# Minibinder variants against a putative group I salivary lipocalin from Rhipicephalus

Target sequence: MAKAAQKPLTAFVSSAFALMLIFGDFSSFQEADVPDIRKFYAAREIIWTVNTTKLIPEYCKVDYVNLTSQKYAFFERDYNLSGTKVKENLAGMYTRMSSSMTFNGMRVFHQNETSFSSYEQLLYVYQDNKCGIFNVTLLLRSTDTFYDIRVKDSAVGHPDSSCVAMFLELCSREHITHITTVYNSSCPRRR

Starting binder sequence: PTIKELLRPLRFALRLAKEVKRKKNNGDFDDDDFDLEEFAKDVKEMLKDVAKKLAEAIKEALK

Folding the sequences together gives this model.
């Protein structure tokens, strides 16, 4: 460490401290909250999709979590697609993705089917599990993927700024140029 | 949860269990992440919840 004189030591310590903050604090960024789908899709939660990179967007998309078990979240999903109202009864089977130690995603089934139709992975979570960024993989003839930002109803009017910033950063890194806002305050609620 | 809210997920779980057993018996089961023991435990817990709710509903109706 630098030799102390009153003024130079103070300036040196301040500069060294700033450098340690720049280089030494990246470890806390990636560990803010460990993604856990069970905490995000908890029973009785109402979860809005706010932004999506899906090419044909689904508007006013909301999940109503009915109940959960040790391995499943059961929820109803409502949205508008090309002027048509859609209602789906879904089951999310908790899944560990990308070598995760926790259930950071789910395989999504229509409750009237026995084959799952998509993977939904929770990549990043903020605001005490009120805002999350999802990677969705649809299992069609050709695999289709997109990103969502999802926000619990209690926070949908003021989603966490770090959550929004991370979503935009992710889209930038993936060279994604189409982002649609699919939520507004006029979206229908069941209440 | 209500009985109605339990019945649809339970029907799904039982249908899936039948399909998994059929695939396993035929040698067609290929899902390495599917834990049959944990799934069976989960279904048993859901069945207990339905039975409890039904018993409560019967008691209420008989008063």
């Amino acid at each position: 460490m630098a030799k102390a004189a009153q003024k130079p030591l103070t300036a040196f310590v301040s500069s060294a401290f700033a450098l340690m903050l720049i280089f030494g604090d990246f470890s806390s960024f990636q560990e803010a909250d460990v993604p856990d789908i069970r905490k995000f899709y908890a029973a009785r939660e109402i979860i809005w999709t706010v932004n999506t990179t899906k090419l044909i967007p689904e508007y006013c998309k909301v999940d109503y979590v009915n109940l959960t078990s040790q391995k499943y979240a059961f929820f109803e999903r409502d949205y508008n697609l090309s002027g048509t109202k859609v209602k789906e009864n879904l089951a999310g089977m908790y899944t560990r993705m990308s070598s995760s130690m926790t259930f950071n995603g789910m395989r999504v089934f229509h409750q009237n089917e026995t084959s799952f139709s998509s993977y939904e992975q929770l990549l990043y979570v903020y605001q005490d599990n009120k805002c999350g960024i999802f990677n969705v993989t649809l299992l069609l003839r050709s695999t289709d993927t997109f990103y969502d930002i999802r926000v619990k109803d209690s926070a949908v009017g003021h989603p966490d700024s770090s959550c929004v910033a991370m979503f935009l950063e992710l889209c930038s890194r993936e060279h994604i140029t189409h982002i649609t806002t699919v939520y507004n305050s006029s979206c229908p609620r069941r209440r | 949860p209500t009985i109605k809210e339990l019945l649809r997920p339970l029907r799904f779980a039982l249908r899936l269990a039948k399909e998994v057993k059929r695939k396993k018996n035929n040698g067609d089961f290929d899902d390495d992440d599917f834990d049959l023991e944990e799934f069976a435990k989960d279904v048993k817990e859901m069945l207990k919840d339905v039975a409890k709710k039904l018993a409560e509903a019967i008691k209420e109706a008989l008063k």

All structures and effects described here come from computation, so they are predictions that no measurement has verified.

## Helix 1 of the binder

Swapping R to S at position 8 is predicted to impair binding. The swap replaces a long, positively charged side chain in helix 1 with a small polar one that is less favorable to helices. Neither the starting design nor the variant can be placed reliably on the target, so the decline cannot be traced to a contact. The starting design remains the parent sequence, the one on which each swap is made and against which it is compared.

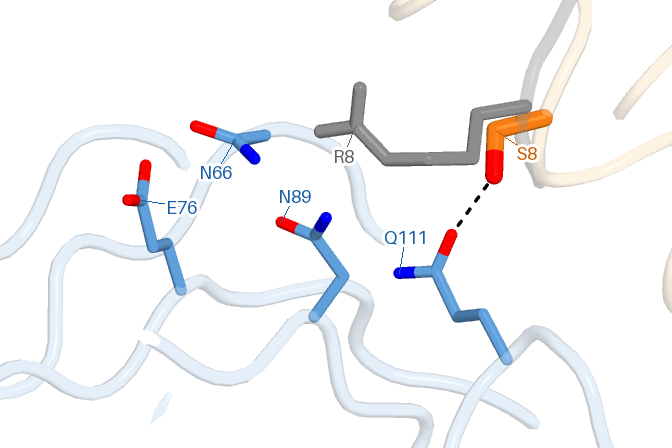
R to S at binder position 8, with the old side chain in gray, the new one in orange, and target N66, E76, N89 and Q111 in blue. Throughout, dashed lines are the polar contacts of just the one model drawn; the discussion ignores those that don't recur across predictions.

With E to D at position 19, further along the same helix, predicted affinity is essentially unchanged. The side chain loses a methylene group but keeps its negative charge. The binding mode is uncertain with either residue, and the swap is not retained.

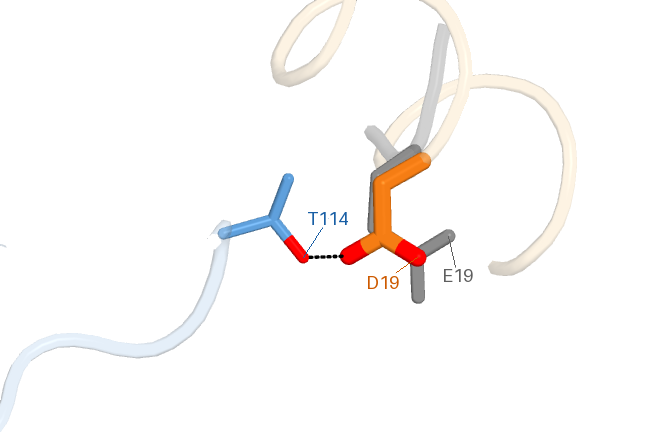
E to D at binder position 19, shown with target T114.

The variant with E to T at position 19 comes out behind in the prediction. T is neutral and branches close to the backbone, which tends to suit helices poorly. Since D is tolerated here, the charge may matter more than the length, although there is no dependable model of the complex to support this. E19 stays.

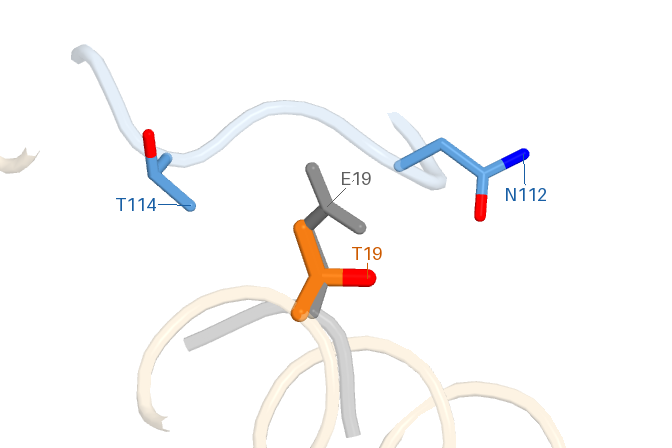
E to T at binder position 19, with target N112 and T114 and the old binder superimposed on the new pose.

## Helix 2 and the loop

In helix 2, swapping D to M at position 42 is expected to reduce affinity. A short acidic side chain gives way to a flexible, hydrophobic one. The binder's position on the target is unresolved before and after, which leaves the result without a structural explanation. The swap is dropped.

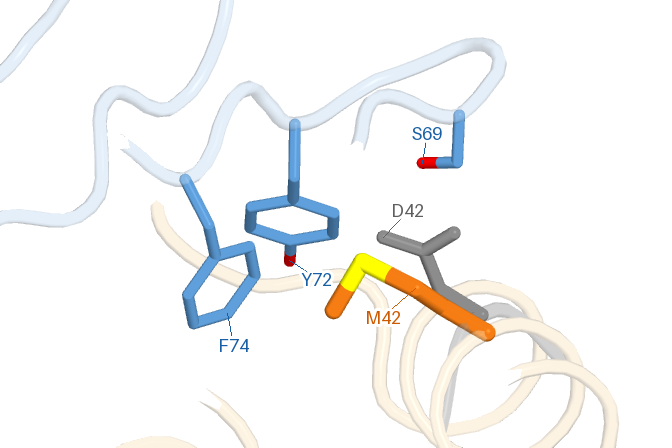
D to M at binder position 42, with target S69, Y72 and F74 and the old binder overlaid on the new pose.

A variant carrying D to P at position 42 comes out about level with the parent sequence in the prediction. P removes the charge too, and usually disrupts a helix, so the result with M is hard to attribute to the loss of the acid alone. No trustworthy contacts are available to clarify this, and the parent sequence keeps D42.

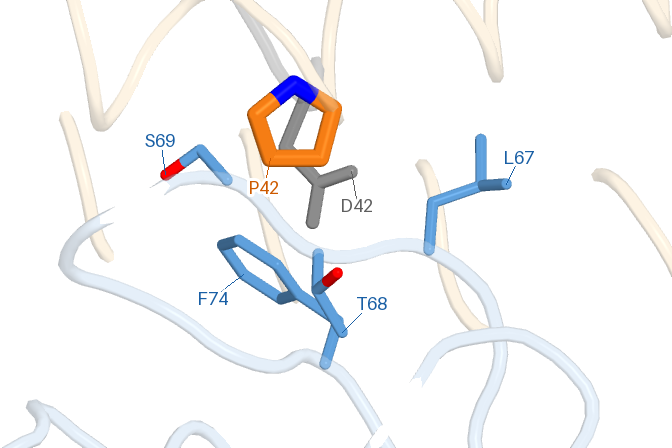
D to P at binder position 42, with target L67, T68, S69 and F74 and the old binder overlaid on the new pose.

Predicted affinity decreases with D to P at position 31. This residue lies in an acidic stretch of the loop between the helices, where P would remove a charge and restrict the backbone. Either change could contribute, but neither sequence has a well-defined binding mode. The swap is discarded.

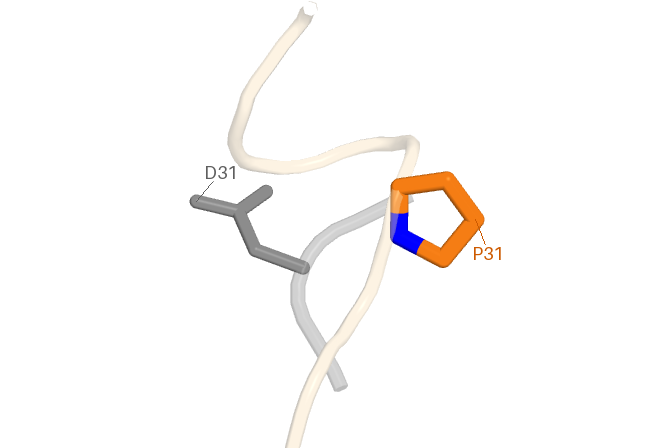
D to P at binder position 31, with the old binder superimposed on the new pose and no target residue near enough to be drawn.

## Along both helices

The variant with L to I at position 6 is expected to be a weaker binder. The two residues are equal in size and similarly hydrophobic, but I branches nearer the backbone and may fit less comfortably in helix 1. With the placement on the target still uncertain, that remains a conjecture. L6 is kept.

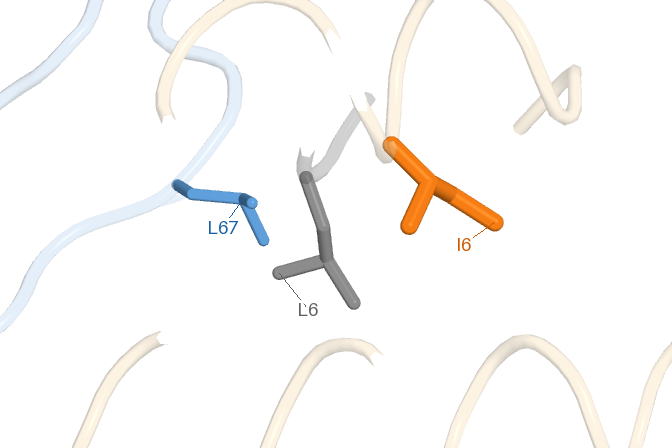
L to I at binder position 6, shown with target L67.

Swapping R to L at position 8 is predicted to impair binding, and the parent sequence again retains R8. Unlike S, L favors helices, so helix stability is unlikely to account for both results. Both replacements lack the reach and positive charge of R, which suggests that one of these properties is useful. The modelled complexes are too uncertain to show which.

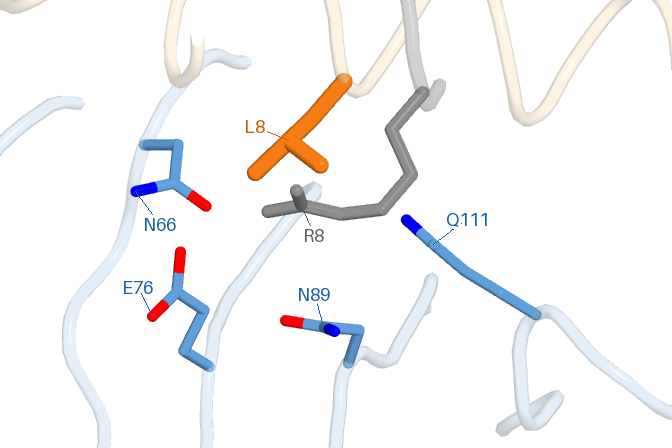
R to L at binder position 8, shown with target N66, E76, N89 and Q111.

With L to I at position 16, the design comes out behind in the prediction. As at position 6, the swap changes the shape of a helix 1 side chain while preserving its volume. Shape may therefore matter here, though no contacts can be assigned with confidence to either residue. The swap is not carried forward.

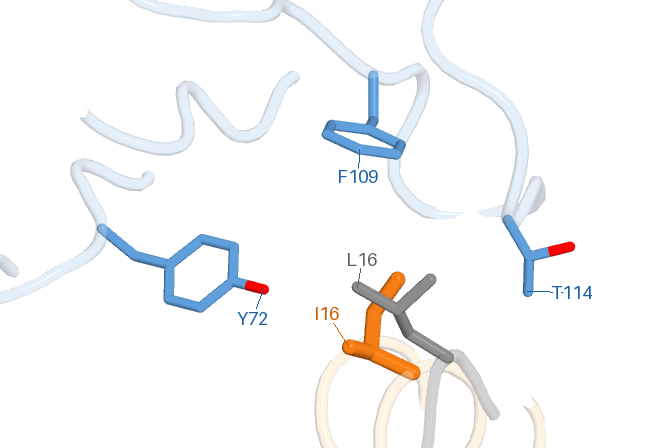
L to I at binder position 16, shown with target Y72, F109 and T114.

Predicted affinity decreases when D is swapped to L at position 42. Both M and L are thus disfavored at this helix 2 site, while P makes little difference. A larger hydrophobic side chain seems to be unhelpful here, but the binder again lacks a settled position that could reveal why. D42 remains.

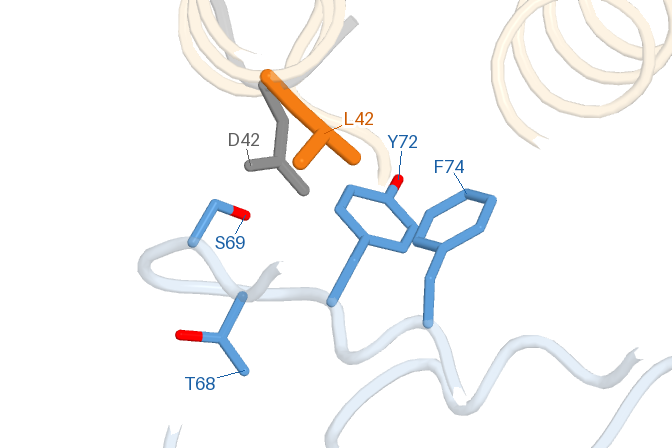
D to L at binder position 42, with target T68, S69, Y72 and F74 and the old binder overlaid on the new pose.

Swapping E to R at position 45 is expected to leave affinity much as it is. A charge reversal with so little effect suggests that this helix 2 position has no strong electrostatic preference, at least while the binding mode is undefined. The starting design continues as the parent sequence.

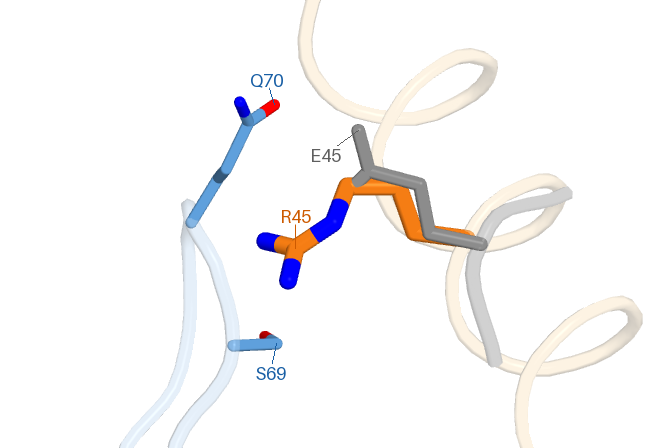
E to R at binder position 45, shown with target S69 and Q70.

The swap of D to E at position 35 is predicted to improve binding. With D35 the binder has no reliable placement, whereas the variant adopts a defined pose in which E35, in helix 2, forms a salt bridge with R107 on a strand of the target. The extra methylene group may let the carboxylate reach that positive charge, and E is also generally better suited to helices than D. This variant becomes the parent sequence.

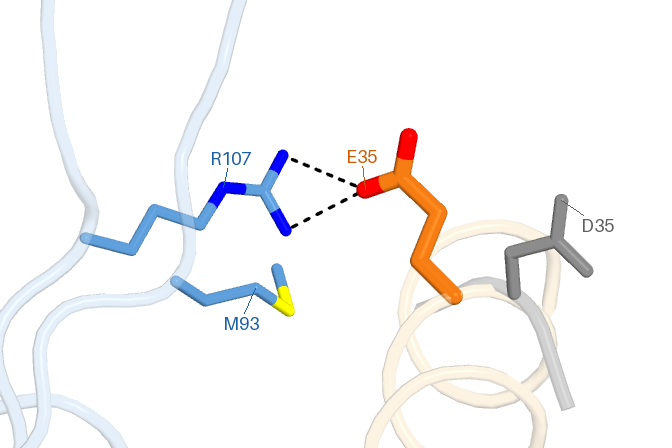
D to E at binder position 35, with target M93 and R107 and the old binder superimposed on the new pose.

## The middle of helix 1 and the loop

On this background, E to S at position 19 is expected to reduce affinity. In the parent sequence, E19 rests against T114 in a target loop, while with S19 the binder can no longer be positioned with confidence. Shortening alone is an incomplete explanation, because D is tolerated in the starting design. Taken together, the D, T and S variants suggest a preference for an acidic residue, although the contact with neutral T114 does not explain it. E19 is retained.

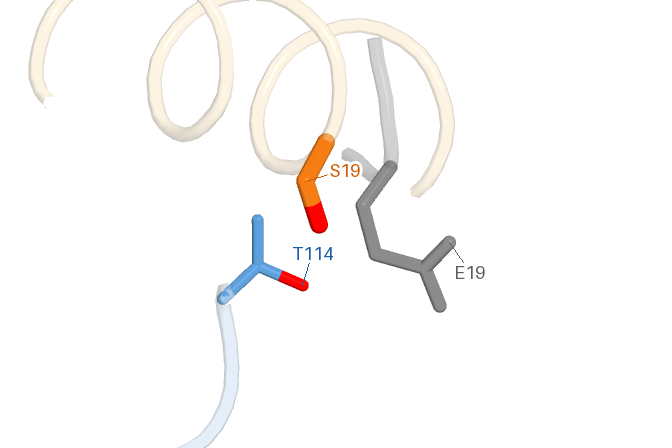
E to S at binder position 19, shown with target T114.

Predicted affinity decreases sharply with F to Y at position 12. Binder F12 nestles among target F74, A91 and F109, which form a hydrophobic patch on the strands, and also touches Q111 in the adjoining loop. The variant loses the defined pose altogether. Y adds only a hydroxyl group, so the likely inference is that this site has little room for it or cannot compensate for burying a polar group. The swap is dropped.

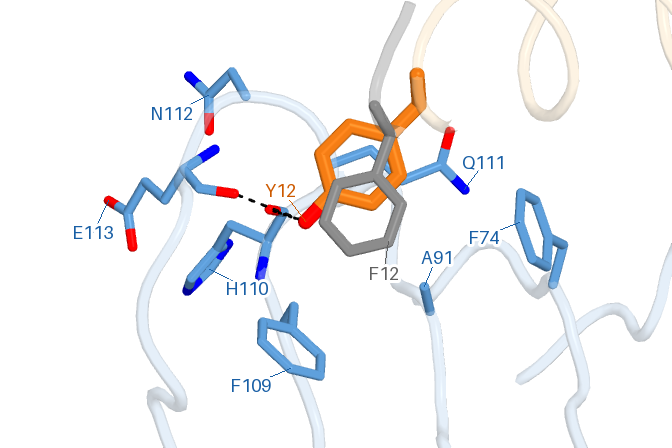
F to Y at binder position 12, with nearby target residues including F74, A91, F109 and Q111.

The variant with L to Y at position 16 is expected to be a much weaker binder. L16 lies one helical turn from F12 and contacts target T114 in the parent sequence, but Y16 leaves the binding mode unresolved. A bulky ring with a polar tip may not fit between the helix and the target loop. Since I is also disfavored in the starting design, the position appears to select for the particular shape of L, which is kept.

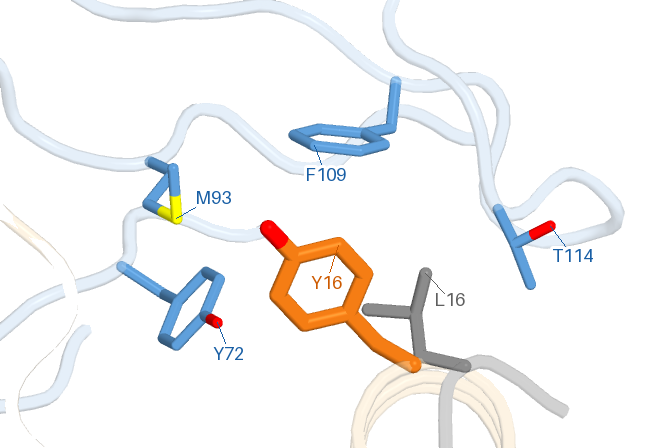
L to Y at binder position 16, shown with target Y72, M93, F109 and T114.

Swapping D to Y at position 32 is expected to enhance affinity. In the parent sequence, this loop residue forms a salt bridge with target R107. Y32 gives up that pairing and instead lies against R107 and target F116. An aromatic ring can associate with both an arginine side chain and another ring, and this broader contact plausibly outweighs an exposed salt bridge. The variant, now carrying Y32 and E35, becomes the parent sequence.

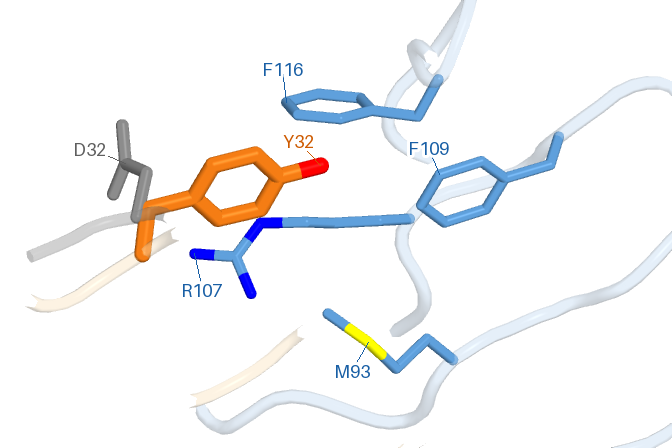
D to Y at binder position 32, shown with target M93, R107, F109 and F116.

With N in place of F, the swap of F to N at position 12 comes out far behind in the prediction. F12 still contacts target F74, A91, F109 and Q111 in the updated parent sequence, whereas the variant has no dependable pose. A small amide would cover little of this patch and bring polar atoms into it. The large predicted losses with both Y and N point to a need for a nonpolar side chain of closely matched size, and F12 stays.

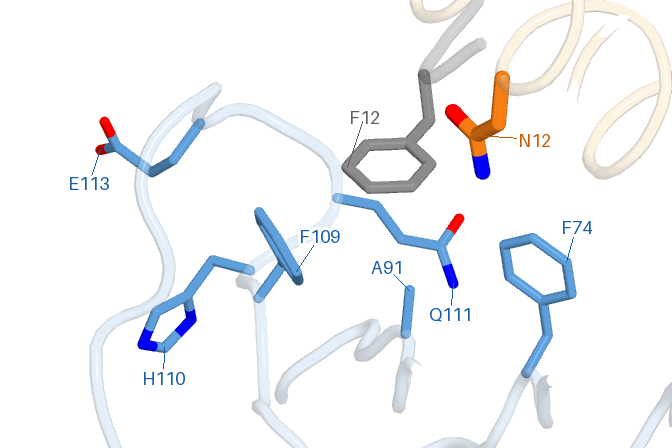
F to N at binder position 12, with the variant overlaid on the earlier design's pose and target residues including F74, A91, F109 and Q111.

## The start of helix 1

Predicted affinity increases substantially with P to M at position 9. P9 touches only target F74, while M9 keeps that contact and extends to N66 and L67 on the target's strands. The longer, flexible side chain probably covers more of the hydrophobic surface. It also restores a backbone NH group, which may make helix 1 more regular.

The pose shifts with this swap. Binder E5 gains a hydrogen bond to target N66 and loses its salt bridge with target R44. In helix 2, D42 comes against target K71, and M46 against target F74. Binder R15 gives up both a hydrogen bond to the backbone of target Q111 and its contact with N112. The predicted gain may therefore reflect the resettled interface as well as M9 itself. The swap is carried forward.

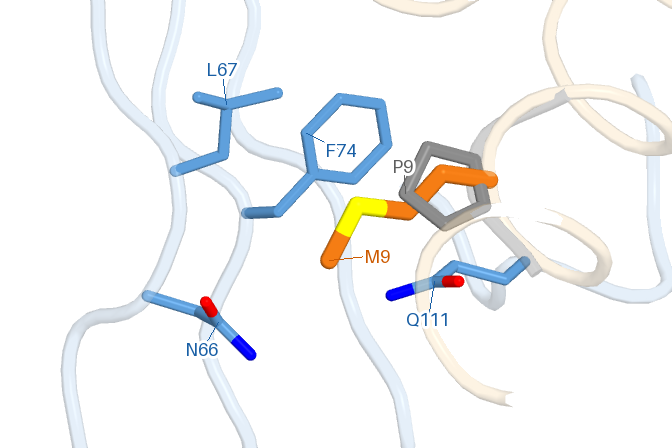
P to M at binder position 9, shown with target N66, L67, F74 and Q111.

## The complete interface

The best design overall combines D to E at position 35, D to Y at position 32 and P to M at position 9. It comes out far ahead of the starting design in the prediction, and its interface is modelled with confidence.

Final binder sequence: PTIKELLRMLRFALRLAKEVKRKKNNGDFDDYDFELEEFAKDVKEMLKDVAKKLAEAIKEALK

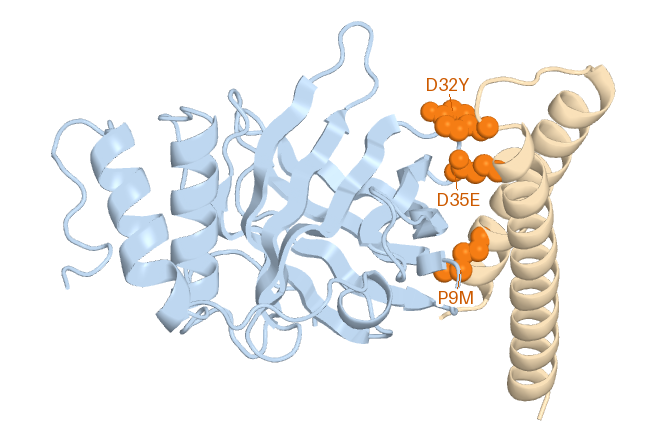
The whole final complex, with the target in pale blue, the binder in pale orange and the side chains that differ from the starting design as orange spheres.

The predictions favor a binder that covers the target's hydrophobic strand surface with well-fitted nonpolar side chains. In helix 1, these are M9 against target N66, L67 and F74, F12 against F74, A91, F109 and Q111, and L16 against F109 and T114. Helix 2 adds F39 against target M93 and F109, M46 against Y72, F74 and M93, and V50 against F74, although no variant tests these three binder positions.

Around this core, the predictions favor mostly polar and charged residues. Binder R8 lies along target N89 and Q111, E19 meets T114, and K53 meets L67. Binder D42 forms a salt bridge with target K71, and D49 a hydrogen bond with Y72. Binder P1 and E5 both meet target N66, though E5 also sits near the like charge of target E76. E35 and Y32 each improve predicted binding when introduced next to target R107, but neither is among the contacts of the final pose, so their continuing contribution is uncertain.

The predictions weigh most heavily against a polar group at binder position 12 and a bulky ring at position 16. They also disfavor S or L at position 8, S or T at 19, I at 6 or 16, P at 31, and M or L at 42, although most of those comparisons lack a reliable pose. At position 9, they strongly favor the reach and flexibility of M over P.